The target is a bacterial DUF5678 domain-containing protein.

Target sequence: MMALKLVESRPATEEEKQKAQEVTADSNWLSQHSAEIWEKYKGKYIAVIEQTLFVGDTWEEATGKAKKRCPEREPLVRHIPYKRRIWVL

Starting antibody Fv, numbered sequentially along each chain: VH: EVQLVESGGGLVQPGGSLRLSCAASGFTLSDYWIHWVRQAPGKGLEWVASISPKYGSTYYADSVKGRFTISADTSKNTAYLQMNSLRAEDTAVYYCARRGKGSSGSKSLQFGYWGQGTLVTVSS VL: DIQMTQSPSSLSASVGDRVTITCRASQSTLGGFAWYQQKPGKAPKLLIYSASRLVSGVPSRFSGSRSGTDFTLTISSLQPEDFATYYCQQIGGDSGPYTFGQGTKVEIK

Structure prediction before any mutation:
């Protein structure tokens, strides 16, 4: 079956390209430090702007800290789960 | 086009007071954290204080807590550093700085824009 | 309390040399990190932000990297205009302090 194609294609603006690069850099940074972050901040929310970590007990707290420092950026936000164990049922 | 101009430096006796100004142009002061950084003659950089005019949040280095007060007047687009109970070790060039110089411009958390500095000399 | 220890305190090098400056954080940090250049009588200039991202207009011979608590500034081929003092800076995410290293003076021999 052919998939329906909803394509709207235009060249990305320089601002859009720059935002994508910033998000990619923060995502890569988070991946590179994930073991340390997951160990240190179990049960917390984290927010990343400019490869800088902000931590809170809620999404709003972590996001708020990050946006206070850089209001014009959307932070990369993750919840750090408690469960790193593999269960055997 | 983003400019920061410090003023108000000078010679003052120990125990005296001085107010520094950081006049901003090319941007709206209340949208950014503003920082004061000082440098004693022949020495390295030392962060002094920061303000977010939008949120009213302030932070101070331990060496100046209780003696210095950072503030902002958004109607004049100017930040201030009120320095009281001055000591000889406060002798330095005082810079103001704003975040955001890089490929993403105004979005950097590091200090991308700096003024030229104003000299404060605390001496008898 | 995070301390930033820069090494070396000074160095002499020839035009064309590869120069490496190291800044070591006293404990693990997950905050922003920058390198500044300061020439005599001038304000500092931001070279590198977010540990490794080059400011627009800074020559590509400058690069930055992070390995754990070690942060490195490299000048791949030293030029006469690179004679300056270099400072690292750490930004502790949630709350100041904005901590600078003590500086590295690069002299051309």

All structures and binding effects below are computed predictions, not laboratory measurements.

## Step 1: Heavy-chain S108Y

Heavy-chain S108, in CDR-H3, only grazes target E50. The substitution S108Y is predicted to be neutral for binding. The tyrosine likewise skims target E50, so its extra bulk apparently finds little use. The starting design remains the reference, the best design so far, on which the next step builds.

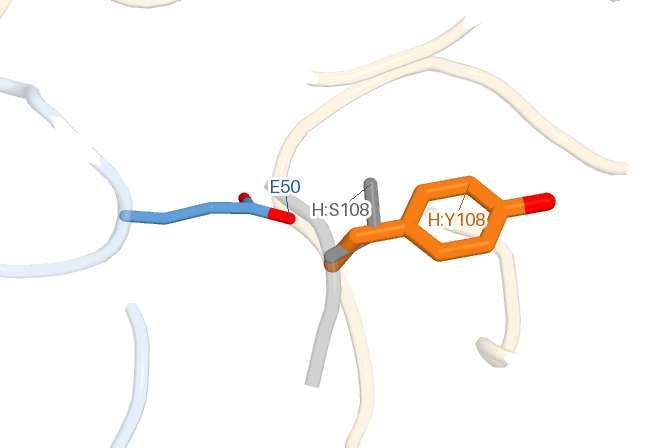
Heavy-chain S108Y beside target E50, with the old side chain gray, the new one orange and the target blue. Throughout, dashed lines are the polar contacts of just the one model drawn; the text goes by what most predictions agree on, which may be fewer bonds.

## Step 2: Light-chain L30V/G93E

Light-chain L30 lies against target W29, H33, E36 and L53, while the light-chain G93 backbone hydrogen-bonds to target R69. The predicted outcome for L30V/G93E is essentially unchanged affinity, so the reference stands. The smaller valine retains only target W29 and L53, while the glutamate hydrogen-bonds to target Y41. A loss and a gain may be cancelling.

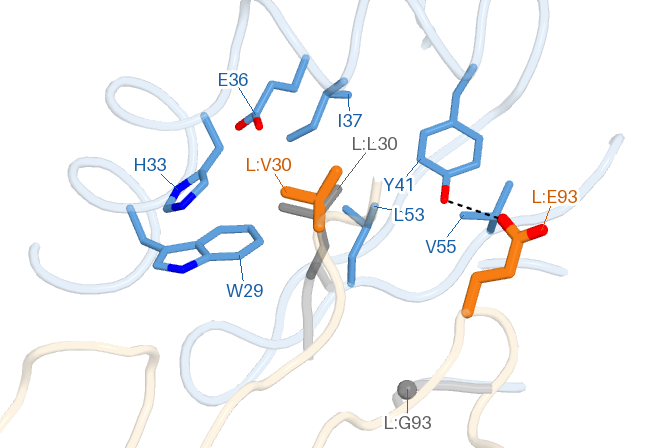
Light-chain L30V/G93E among target W29, H33, E36, Y41 and L53.

## Step 3: Heavy-chain S57D

Heavy-chain S57, in CDR-H2, hydrogen-bonds to target K68. Following S57D, predicted binding is enhanced, and this design becomes the reference. Aspartate forms a salt bridge with the same lysine, probably helping by adding charge attraction to an existing polar contact.

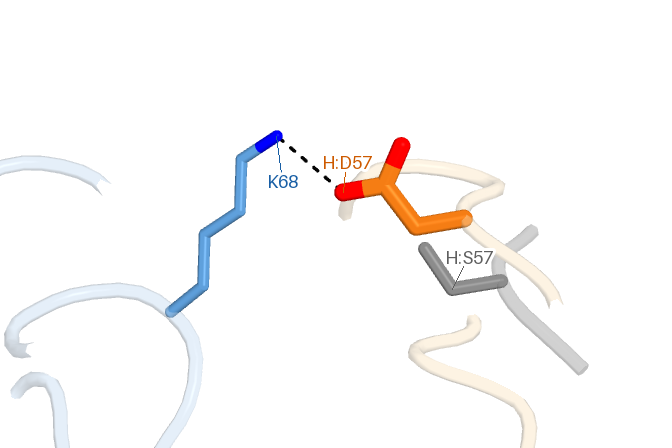
Heavy-chain S57D beside target K68.

## Step 4: Heavy-chain L109K/light-chain Y98E

Heavy-chain L109 rests on target E50, T52 and R69, and light-chain Y98 brushes that arginine. L109K/Y98E is a large predicted loss for binding and is dropped. No reliable complex emerges. Burying a charge in place of leucine could be costly, but either substitution may be responsible.

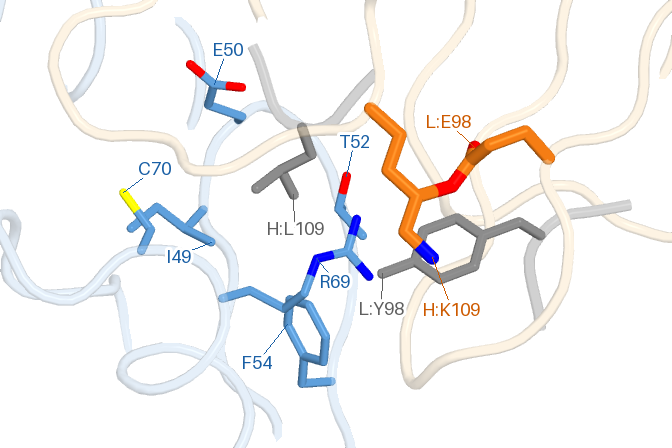
Heavy-chain L109K/light-chain Y98E near target E50, T52 and R69.

## Step 5: Light-chain G31N

Light-chain G31, in CDR-L1, lightly touches target W29, Q51 and T52. For G31N, the prediction is a loss of affinity, so glycine stays. Asparagine adds no firm contact, and neighboring light-chain L30 loses its backbone hydrogen bond to target L53. A side chain here may displace the loop.

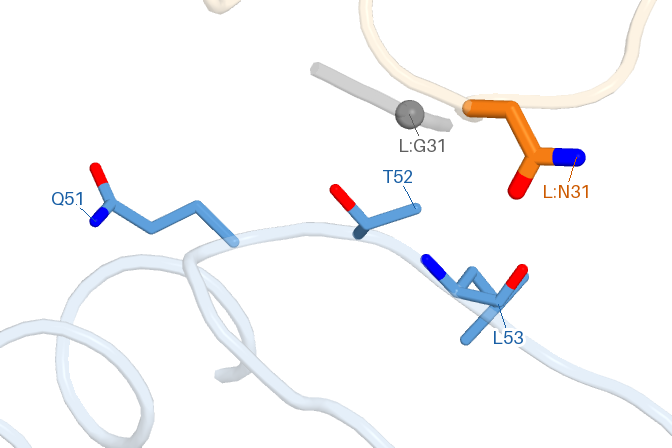
Light-chain G31N near target Q51, T52 and L53.

## Step 6: Heavy-chain D57A

Heavy-chain D57 holds the salt bridge to target K68. After D57A, modelled binding is reduced, and aspartate is retained. The variant cannot be placed confidently, but alanine offers neither a charge nor a side-chain hydrogen bond, which plausibly explains the loss.

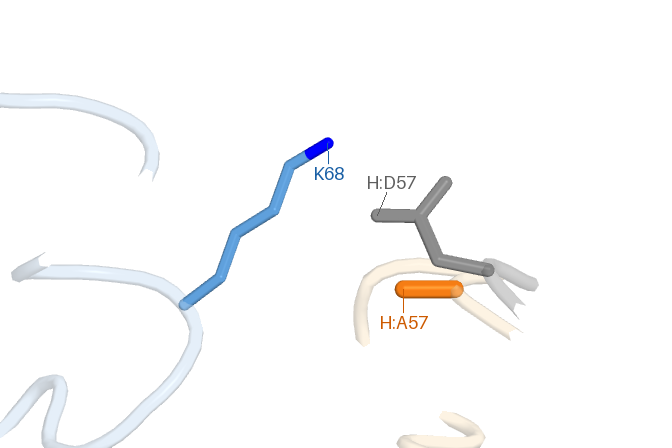
Heavy-chain D57A, laid onto the earlier design's pose, beside target K68.

## Step 7: Heavy-chain Y55I/light-chain Y98P

Heavy-chain Y55 leans on target K68, while light-chain Y98 just reaches target R69. Y55I/Y98P amounts to a severe loss for predicted binding, leaving the reference unchanged. Its binding geometry is uncertain. Losing either ring could matter, as could proline's restriction of the CDR-L3 backbone.

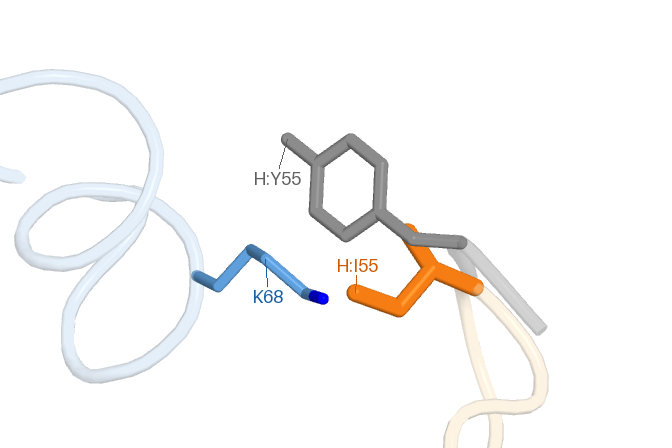
Heavy-chain Y55I beside target K68.

## Step 8: Light-chain G31Q

Light-chain G31, at the fringe of target W29, Q51 and T52, now becomes glutamine. The predicted outcome is lower affinity, and the reference holds. Glutamine only skims target T52 and L53, and light-chain D94 loses its hydrogen bond to the target V55 backbone. Both amides fare poorly, suggesting a need for glycine's smallness or flexibility.

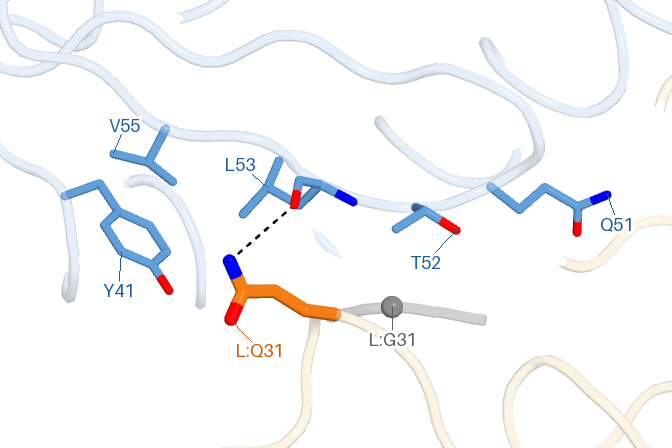
Light-chain G31Q near target Q51, T52, L53 and V55.

## Step 9: Light-chain G93Q

In the current reference, light-chain G93 makes only glancing contact with target T52, L53, F54 and R69. Following G93Q, computed binding is enhanced, and the substitution is kept. Glutamine hydrogen-bonds to target Y41 and settles against target L53, apparently reaching a surface that glycine cannot cover.

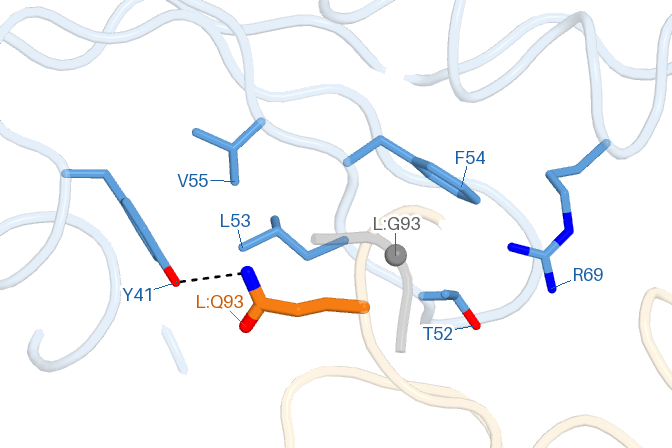
Light-chain G93Q among target Y41, T52, L53, F54 and R69.

## Step 10: Light-chain G96M

Light-chain G96, in CDR-L3, grazes target R69. G96M is a predicted gain for binding and joins the reference. Methionine makes no lasting target contact, although heavy-chain K107 gains packing with target C70 and E72, and light-chain Q93 shifts from target L53 to V55. The contacts offer no clear explanation; an effect on loop shape is possible.

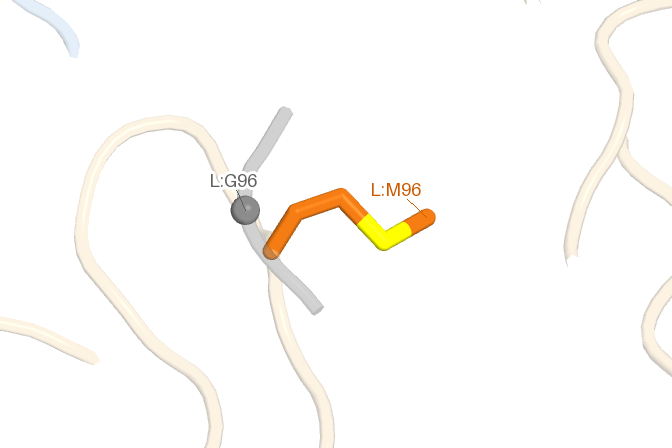
Light-chain G96M, with no target residue close enough to draw.

## Step 11: Heavy-chain S103P/light-chain S50L

Heavy-chain S103 brushes target Q18 and E22, while light-chain S50 hydrogen-bonds to target E50 and rests on target Q51. For S103P/S50L, the prediction is a large loss of affinity, and neither is kept. Proline meets target Q18, and leucine covers target E50 and Q51 without the hydrogen bond. A stiffened CDR-H3 or a nonpolar group against a carboxylate could be responsible.

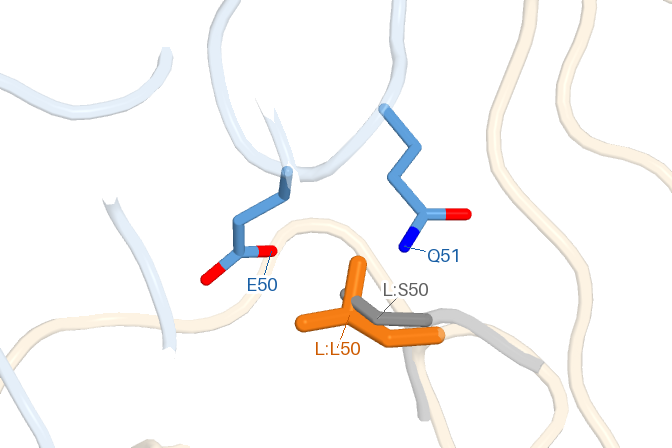
Light-chain S50L beside target E50 and Q51.

## Step 12: Light-chain R53D/D94Q

Light-chain R53 hydrogen-bonds to the target Q21 backbone. Light-chain D94 forms a salt bridge with target K65 and hydrogen bonds with the target backbone at L53 and V55. Following R53D/D94Q, predicted binding is sharply reduced, so both are discarded. No dependable pose is found. Charge reversal near target E22 and removal of the lysine's acidic partner are both plausible causes.

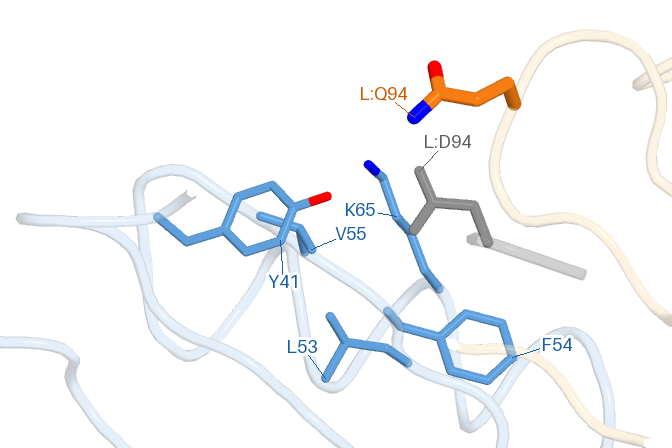
Light-chain D94Q, laid onto the earlier design's pose, near target L53, F54, V55 and K65.

## Step 13: Heavy-chain S106R/S108Y

Heavy-chain S106 has no persistent target contact, and heavy-chain S108 skims target E50. S106R/S108Y is a gain for modelled binding and gives the new reference. Arginine lies along target E15, Q18, K19 and E22, forming a salt bridge with the last, though it approaches the like-charged target R73. Since the tyrosine remains peripheral and is neutral alone in step 1, arginine is the likelier contributor.

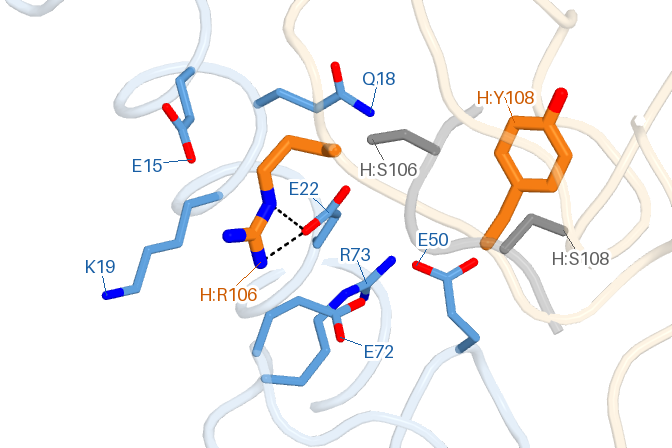
Heavy-chain S106R/S108Y, with the old binder laid onto the new pose, near target E15, Q18, K19, E22, E50 and R73.

## Step 14: Heavy-chain Y55Q/K101Y

Heavy-chain Y55 lies against target K68, whereas heavy-chain K101 has no regular target partner. The predicted outcome for Y55Q/K101Y is much lower affinity, and the reference stands. Neither new residue engages the target steadily, and heavy-chain R106 loses its packing with target E15 and Q18. As in step 7, removal of the ring is a suspect, but neither step isolates it.

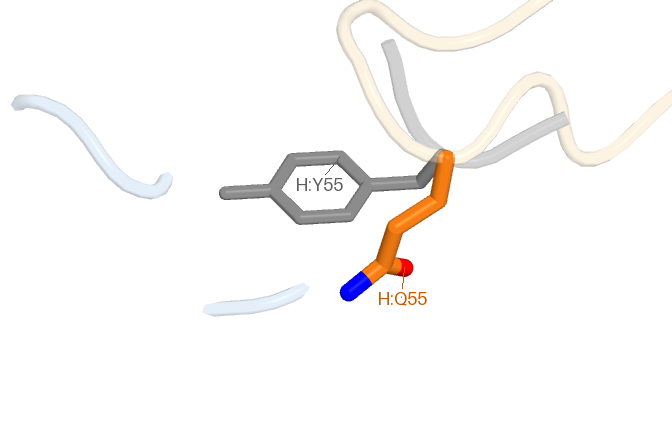
Heavy-chain Y55Q, with the old binder laid onto the new pose and no target residue near enough to draw.

## Step 15: Heavy-chain R106Y/light-chain I91L

Heavy-chain R106 pairs with target E22 but sits near target R73, and light-chain I91 grazes target T52. After R106Y/I91L, predicted binding is enhanced, and both enter the reference. Tyrosine contacts target Q18, K19 and E22 and hydrogen-bonds to target E50 and R73, while leucine stays peripheral. Exchanging charge repulsion for hydrogen bonds may help, although the two substitutions are not tested separately.

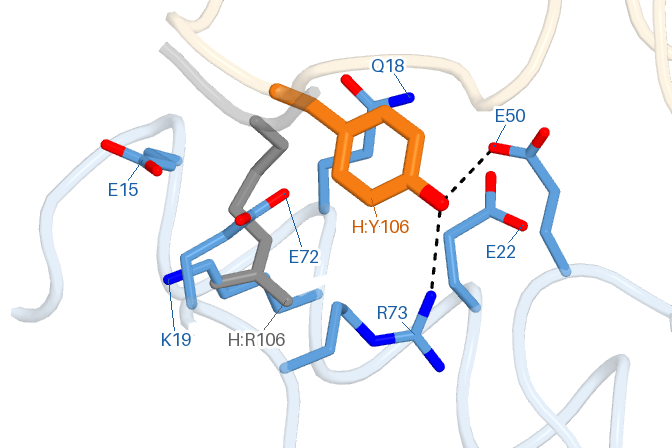
Heavy-chain R106Y among target Q18, K19, E22, E50 and R73.

## Step 16: Light-chain Y98F

Light-chain Y98 now hydrogen-bonds to target R69. Y98F makes little difference to predicted binding and is not adopted. Phenylalanine merely brushes the arginine, so the hydroxyl seems dispensable. The ring may matter more, though steps 4 and 7 remove it only alongside other changes.

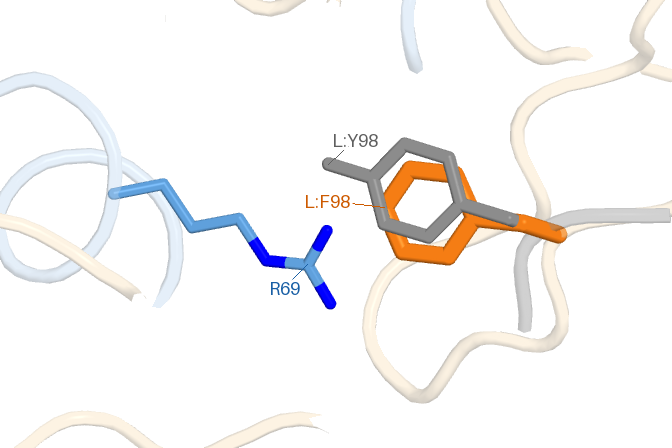
Light-chain Y98F beside target R69.

## Step 17: Light-chain Q93K

Light-chain Q93 rests on target Y41 and V55, hydrogen-bonding to the former. For Q93K, the prediction is no appreciable change in affinity, so glutamine stays. Lysine preserves the packing without the hydrogen bond, suggesting that reach matters more than a particular polar group.

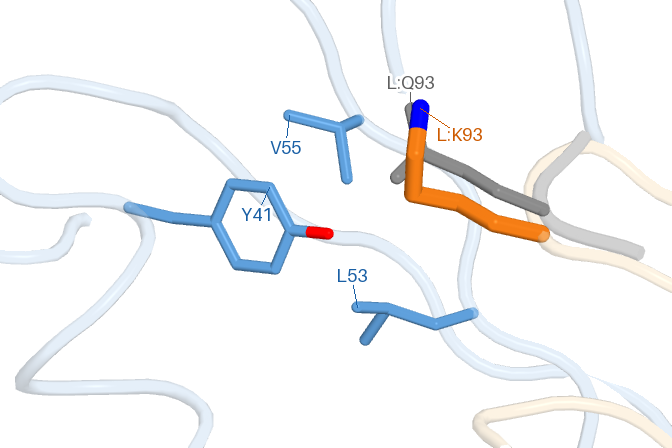
Light-chain Q93K near target Y41, L53 and V55.

## The resulting design

The best design comes from step 15 and is predicted to bind far better than the start. It carries heavy-chain S57D/S106Y/S108Y and light-chain I91L/G93Q/G96M.

Final sequence: VH: EVQLVESGGGLVQPGGSLRLSCAASGFTLSDYWIHWVRQAPGKGLEWVASISPKYGDTYYADSVKGRFTISADTSKNTAYLQMNSLRAEDTAVYYCARRGKGSSGYKYLQFGYWGQGTLVTVSS VL: DIQMTQSPSSLSASVGDRVTITCRASQSTLGGFAWYQQKPGKAPKLLIYSASRLVSGVPSRFSGSRSGTDFTLTISSLQPEDFATYYCQQLGQDSMPYTFGQGTKVEIK

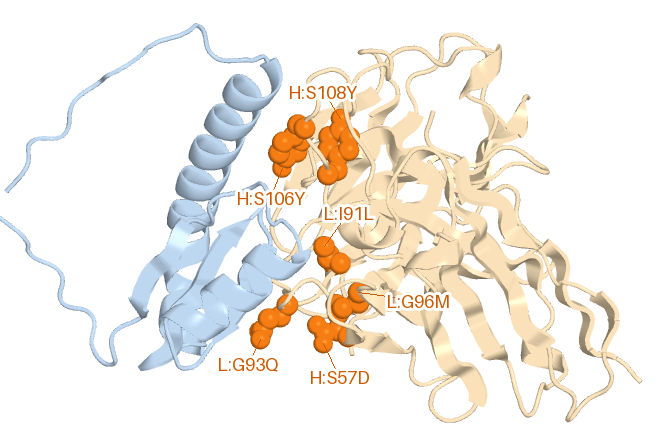
The final complex, with the target pale blue, the binder pale orange and side chains that differ from the start as orange spheres.

The predictions favor complementary charges: heavy-chain D57 opposite target K68 and, judging from the contacts, light-chain D94 opposite target K65, heavy-chain R99 opposite target E72 and light-chain R53 opposite target E22. Heavy-chain W33, Y55 and L109 supply packing around target K68 and R69, while light-chain L30 covers target W29, H33 and L53.

They also favor a large, hydrogen-bonding side chain at heavy-chain 106, with tyrosine in the best design, and a long one at light-chain 93 to reach target Y41. Methionine at light-chain 96 helps for unclear reasons.

They argue against amide side chains at light-chain G31 and alanine at heavy-chain 57. On the weaker evidence of paired substitutions, they also favor preserving heavy-chain Y55 and L109, light-chain S50, R53 and D94, and an aromatic ring at light-chain 98.